Scientist: Which surface of the target does this nanobody cover?

Colleague: A patch of strands, with adjoining loop and helix residues, on the AbrB/MazE/SpoVT family DNA-binding domain-containing protein from Metabacillus idriensis. The structures and binding outcomes are all computed predictions, not measurements.

Scientist: Here are the sequences, numbered sequentially rather than by an antibody scheme.

Target: MLRFIKEVKLRKNGQILIPSEVRNEFNLKIGNIVKILSEDNSIILTKDKDLKLENESVISQRGSVSIPIEIRKIKKLSENMIFQMGVDKDRKRIYLVPKL

Starting binder, our first template: QVQLVETGGGLVQAGGSLRLSCATSGFISNVLSTGWYRQAPGKERELVASIFSKDYKLYADSVKGRFTISRDNAKNTISLEMNSLKPDDTAVYYCNIGTWTRGQENNWGQGTQVTVSS

Predicted structure:
């Protein structure tokens, strides 16, 4: 079921830190590939199979992922924007919702 | 306030089919996902099928190939077509909407009973 976690900031070069509590819950490790989806109300991060999307990012040594530049342009994202991060373990999804 | 109403439950023989429907009333904003959960006696509630905002679908392994979730945006309904039903599918089925509104992250209907006899 969906749960709010915390706010995260869009850093330089379009990076978002995935908090260690979230990485542990989803068994996300350094070097794992994360798929990134742009939705109307959110950006979705998911490790699982599927959706044959071309938007992928590798989890960095610091536990960050880069939001693909195509998504950043479409969503008009800039450095220091704040996202509210939520998780849904049943659906294996991490949500980033822009804070307005 | 949003209300969710499930219909289509009942008693069916193993191998049979049912279609569940979930009607929504009221205004729903900030929707992140919609779907179906089920809860059998003595078990925890589990996700059966889900649709995300762009018609991306997810199914529990136990129902893949047998169940189909769909959405009718014109009627604001979410359906679960259940085929090749097994006794293990016996449960109360709940419609669920996930939203970004705090205090309303998970919205549930009253549930509809599905009973599959052998």
């Amino acid at each position: 079921m969906l749960r709010f976690i915390k706010e995260v900031k869009l850093r330089k070069n379009g990076q978002i830190l995935i908090p260690s509590e979230v990485r542990n819950e989803f068994n996300l490790k350094i070097g794992n590939i994360v798929k990134i989806l742009s939705e109307d109300n959110s950006i979705i991060l998911t490790k699982d199979k599927d959706l044959k999307l071309e938007n992928e990012s590798v989890i960095s040594q610091r536990g960050s992922v880069s939001i693909p530049i195509e998504i950043r342009k479409i969503k008009k994202l800039s450095e220091n924007m704040i996202f509210q991060m939520g998780v849904d373990k049943d659906r294996k999804r991490i949500y980033l919702v822009p804070k307005l | 306030q949003v209300q969710l109403v499930e219909t289509g439950g009942g008693l069916v023989q193993a191998g049979g089919s049912l279609r569940l429907s979930c009607a929504t009333s009221g205004f729903i904003s900030n929707v992140l996902s919609t779907g179906w959960y089920r809860q059998a006696p003595g078990k925890e509630r589990e996700l059966v099928a889900s649709i995300f905002s762009k018609d991306y679908k997810l199914y529990a392994d136990s129902v893949k190939g047998r169940f189909t979730i769909s959405r009718d945006n014109a009627k604001n309904t979410i359906s679960l077509e259940m085929n090749s039903l097994k006794p293990d599918d016996t449960a109360v089925y709940y419609c669920n909407i996930g939203t970004w509104t705090r205090g309303q992250e998970n919205n549930w209907g009253q549930g509809t009973q599905v009973t599959v006899s052998s």

Would the binder's E105K variant be preferred over the template?

Colleague: No, it is predicted to bind far worse. E105 in CDR3 rests against target F4, and with lysine there is no reliable pose. The charge reversal may matter, though that contact doesn't explain why.

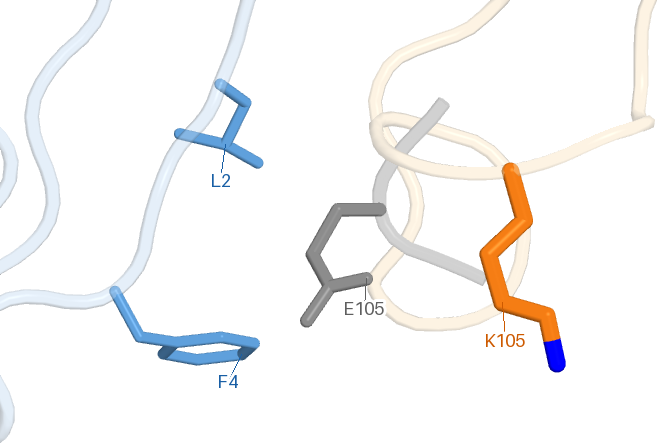
E105K overlaid on the template pose near target L2 and F4, with the old side chain gray, the new orange and target residues blue. These views use one predicted model apiece and draw its polar contacts as dashes; a bond that most other predictions lack is treated as absent in the text.

Scientist: Any binding benefit from S53D, Y56F and R102M?

Colleague: None; they are a large predicted liability. In CDR2, S53 hydrogen-bonds to target E39 and Y56 touches target L37 and L51, while CDR3's R102 meets target F4. The variant has no dependable placement. Aspartate might repel E39, but no mutation is isolated.

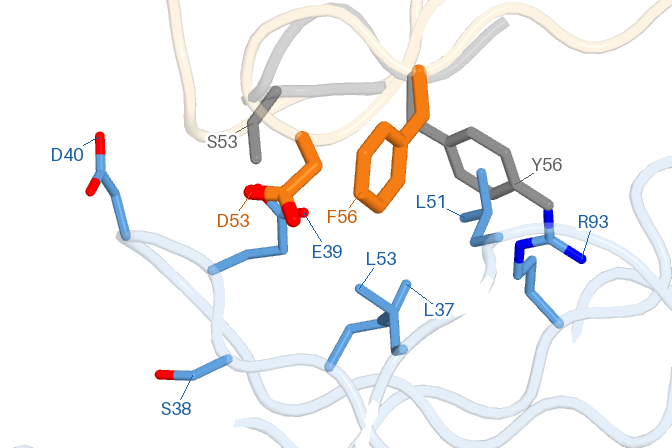
Y56F and S53D overlaid on the template pose near target L37, E39 and L51.

Scientist: Could N30Y, L32V and G35R in CDR1 weaken the interaction?

Colleague: Yes, severely, by prediction. L32 sits against target L2 and Y95, while N30 and G35 graze target N41 and R91, respectively. No convincing pose remains, perhaps because tyrosine and arginine need more room.

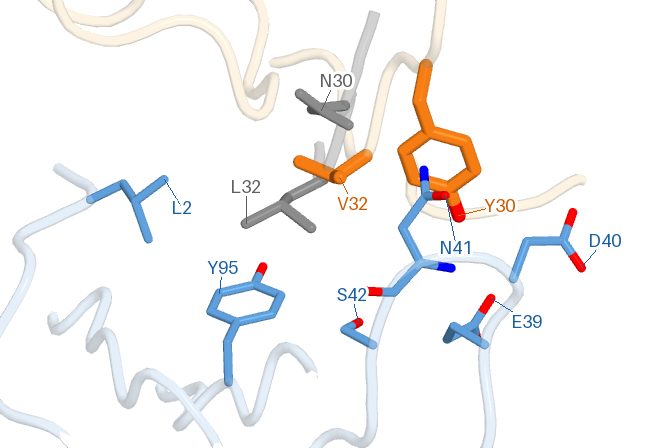
L32V and N30Y overlaid on the template pose near target L2, N41 and Y95.

Scientist: Is N30G with L32I beneficial, detrimental or neutral?

Colleague: Beneficial in the model, so this becomes the template. G30 still skims target N41, isoleucine keeps leucine's hydrophobic contacts with target L2 and Y95, and binder R102 leaves target F4. These contacts don't explain the gain.

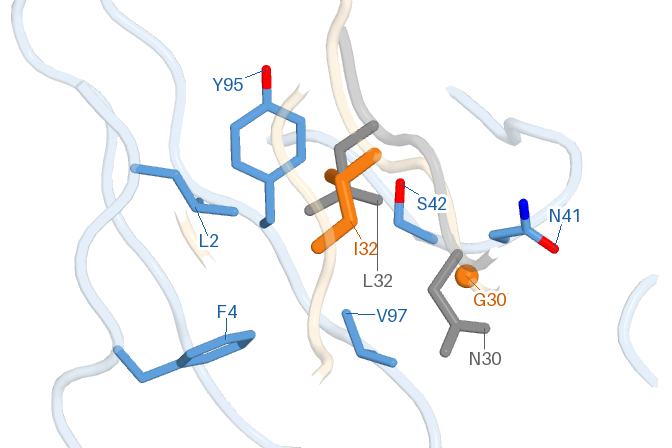
L32I and N30G beside target L2, N41 and Y95.

Scientist: Would Y56W with N106I engage the target better?

Colleague: No, the template is predicted to bind far better. There, Y56 hydrogen-bonds to target D48 and touches L51, while N106 contacts target M1 and bonds to the L2 backbone. The variant sits differently, with W56 around target F4 and V97, and I106 lacking a steady partner. Isoleucine's inability to make a side-chain hydrogen bond may contribute.

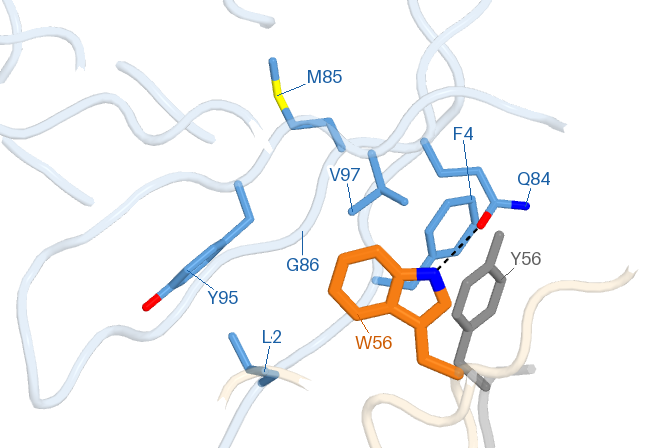
Y56W near target F4, Q84 and V97, with the old binder overlaid on the new pose.

Scientist: Any benefit from T34M, S53G and L58I?

Colleague: None; predicted binding falls sharply. The T34 backbone and L58 side chain engage target R91, and S53 bonds to target E39. The variant finds no settled pose. Losing serine's hydroxyl is one possible cause among several.

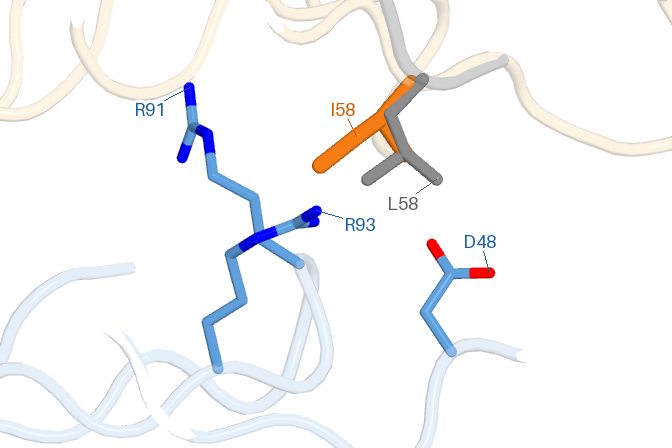
L58I overlaid on the template pose near target D48, R91 and R93.

Scientist: Could V31I, G35I and S53K weaken binding?

Colleague: Yes, a large loss is expected. The V31 backbone bonds to target N41, G35 lies by target R91, and S53 bonds to target E39. Lysine might seem suited to that glutamate, but this combination yields no trustworthy pose.

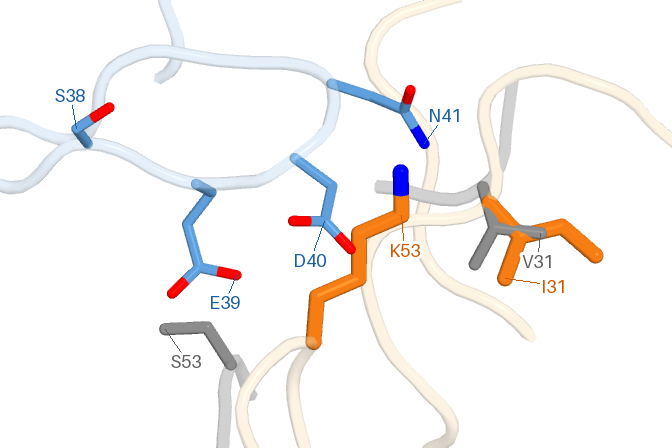
S53K and V31I overlaid on the template pose near target E39 and N41.

Scientist: Which label fits S50G: beneficial, detrimental or neutral?

Colleague: Strongly detrimental, as modelled. S50 in CDR2 both nestles against and hydrogen-bonds to target R91, which glycine hardly reaches. Binder S53 also loses its backbone bond to target E39. This single mutation suggests that the small hydroxyl side chain holds R91 and helps position the loop.

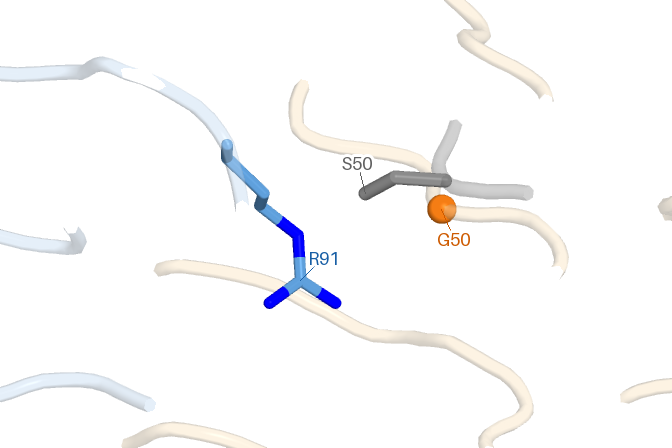
S50G beside target R91.

Scientist: Would N106D be preferred over the template?

Colleague: Yes, it is predicted to bind better and is carried forward. Aspartate keeps the contact with target M1 and the bond to the L2 backbone, while binder Q104 gains contact with L2. A similarly sized carboxylate may accept that hydrogen bond more strongly.

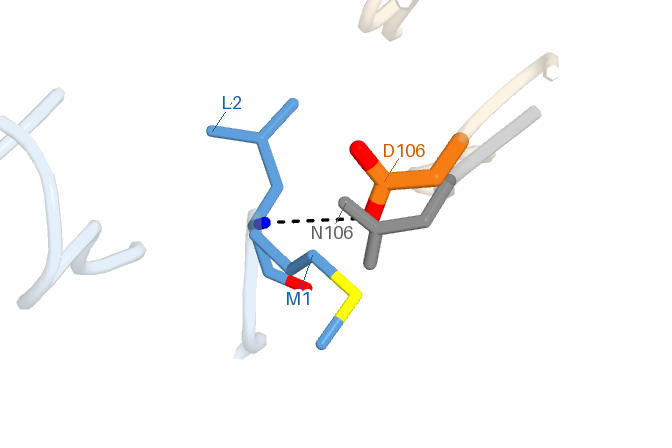
N106D beside target M1 and L2.

Scientist: Any gain from I32L, K54R and E105K?

Colleague: None; the computed loss is large. I32 contacts target L2, N41 and Y95, K54 bonds to the target's S38 backbone, and E105 brushes target L2. No reliable pose survives. E105K is a suspect, given its earlier result alone.

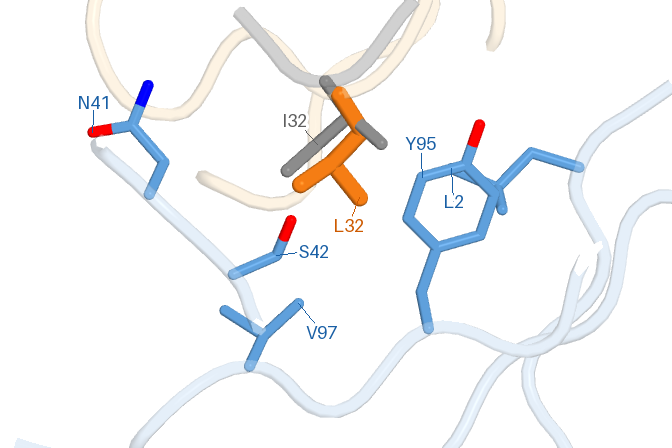
I32L beside target L2, N41 and Y95.

Scientist: Could Q104F weaken the interaction?

Colleague: Unlikely; predicted binding stays similar, and the template stands. Q104 in CDR3 touches target L2 and F4, and phenylalanine also reaches target Q84, M85, G86, Y95 and V97. Binder D106 gains target L2, but W100 loses target G86 and S53 loses target D40, possibly offsetting the broader coverage.

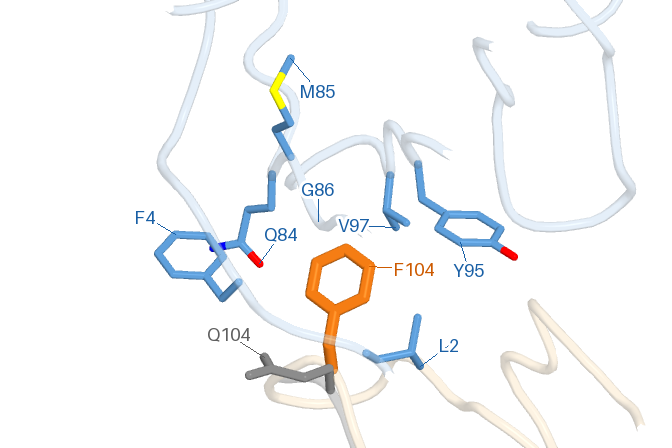
Q104F among target L2, F4, G86, Y95 and V97.

Scientist: How would you label I32L with L58D?

Colleague: Heavily detrimental, by prediction. L32 keeps isoleucine's partners and adds target V97. In CDR2, D58 still touches target R91 and forms salt bridges with R91 and R93, but lies near the target's negative D48. Binder S33 and S50 lose packing against R91, and Y37 against target D90. Repulsion and disturbed packing may outweigh the gains.

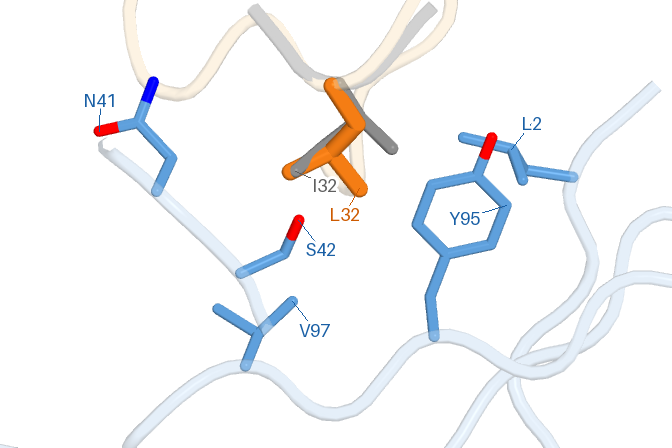
I32L beside target L2, Y95 and V97.

Scientist: Would I32L with F52R be preferred?

Colleague: No, the model strongly favors the template. I32 lies against target L2, N41 and Y95, and CDR2's F52 against target I44, R91 and R93. The variant cannot be placed reliably, plausibly because it puts a positive charge beside two arginines.

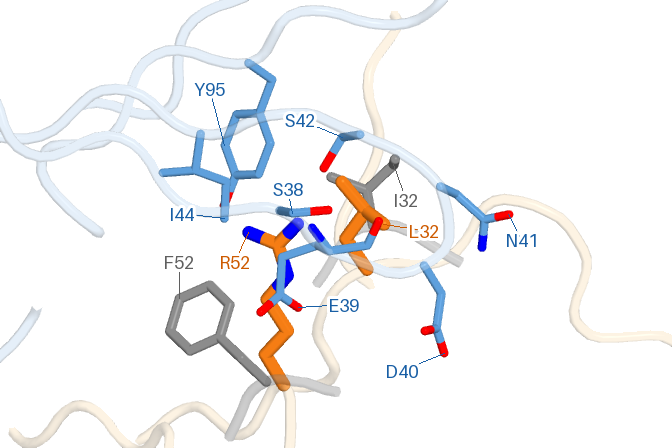
F52R and I32L overlaid on the template pose near target N41, I44 and Y95.

Scientist: Any benefit from F52M, S53N and D106E?

Colleague: None; predicted binding is worse, and the pose changes. Position 52 trades target I44, R91 and R93 for N41 and V97. Position 53 loses its bonds to target E39, and 106 releases target M1 and L2. The individual effects can't be separated.

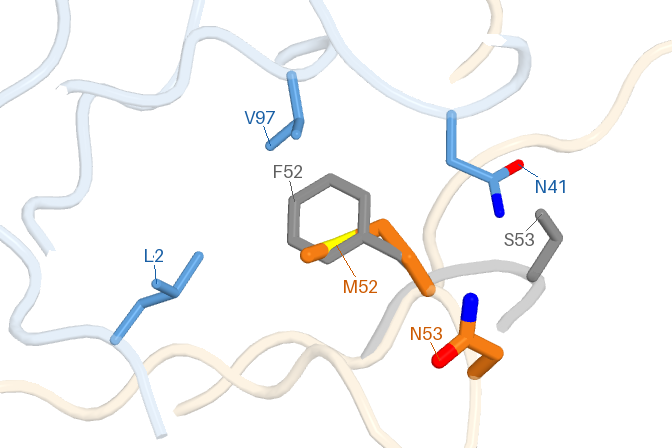
F52M and S53N near target L2, N41 and V97, with the old binder overlaid on the new pose.

Scientist: Could T99W weaken binding?

Colleague: Yes, greatly, in the model. T99 in CDR3 only grazes target L2, and tryptophan leaves no credible pose. So light a contact doesn't explain the loss; the bulky ring may distort the loop.

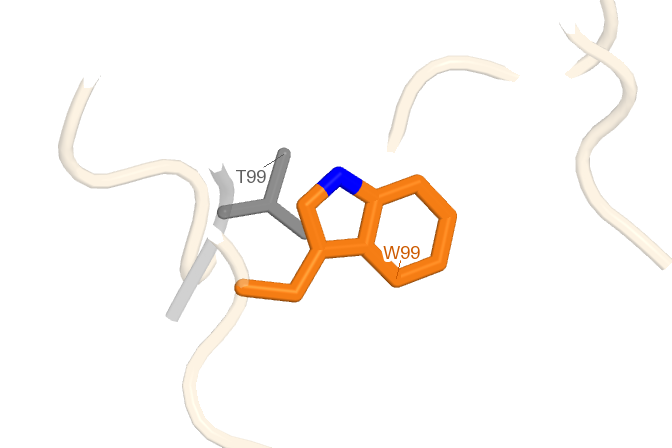
T99W, with no target residue close enough to draw.

Scientist: Are I32L, K54R and Q104F together beneficial, detrimental or neutral?

Colleague: Beneficial, as computed, and all three are kept. F104 again extends from target L2 and F4 across Q84 to G86, Y95 and V97. L32 keeps target L2 and Y95 but leaves N41, which binder W100 now touches. R54 loses lysine's bond to target S38, and binder F52 and S53 shed some contacts. The aromatic coverage may help, but Q104F alone is neutral, so credit goes to the combination.

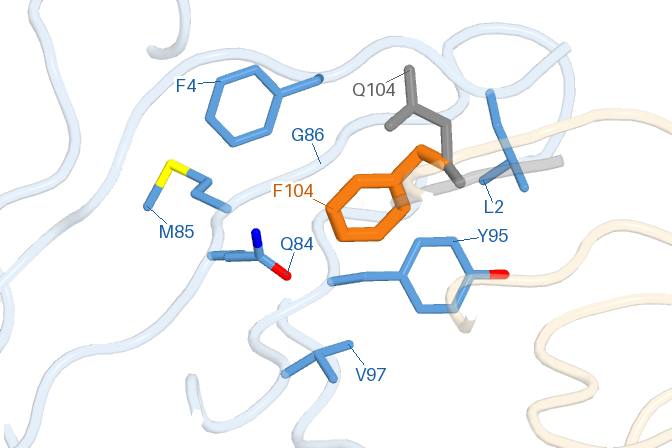
Q104F against target L2, F4, Q84, Y95 and V97.

Scientist: Would T34Y with F52R be preferred over this template?

Colleague: No, it is predicted to bind far worse. The T34 backbone bonds to target R91, and F52 lies against target R91 and R93. The variant has no clear pose. Charge repulsion is again plausible, though tyrosine's bulk may contribute.

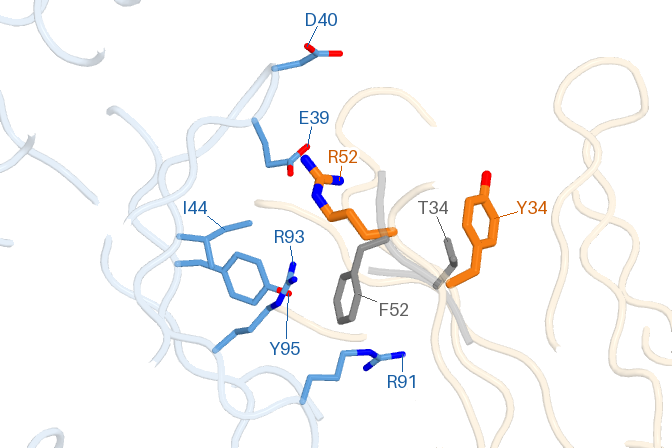
F52R and T34Y overlaid on the template pose near target R91, R93 and Y95.

Scientist: Which design is best overall?

Colleague: The one carrying N30G, K54R, Q104F and N106D, with L32 restored. It is predicted to bind far better than the start, with a confidently modelled interface.

Final binder: QVQLVETGGGLVQAGGSLRLSCATSGFISGVLSTGWYRQAPGKERELVASIFSRDYKLYADSVKGRFTISRDNAKNTISLEMNSLKPDDTAVYYCNIGTWTRGFEDNWGQGTQVTVSS

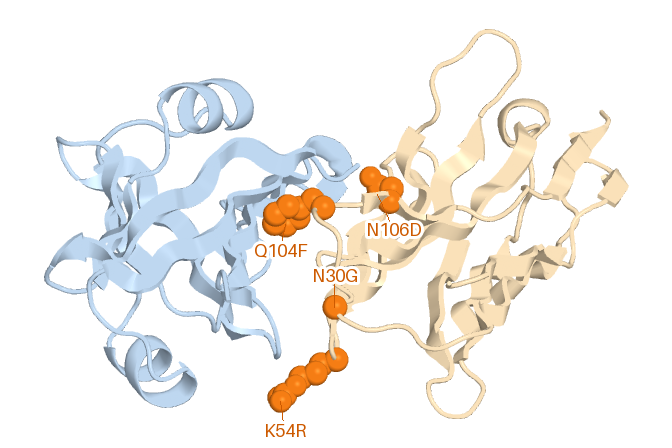
The final complex, with the target pale blue, the binder pale orange and side chains that differ from the start as orange spheres.

Scientist: So what does this target want from a binder?

Colleague: The predictions favor surrounding target R91 with uncharged binder residues: hydrogen bonds from Y37, S50, N96 and the T34 backbone, and hydrophobic packing from L47, F52 and L58. They favor aspartate at binder 106 for the target's L2 backbone. The best design also keeps S53 for target E39, and covers the target's L2, F4, Y95 and V97 patch with aliphatic L32 and aromatic W100 and F104, the last favored only in combination.

They disfavor glycine at binder 50, tryptophan at 99 and lysine at 105. Less certainly, since those mutations come in groups, they argue against charge at 52 or 58, bulk at 34 or 35, and replacing S53.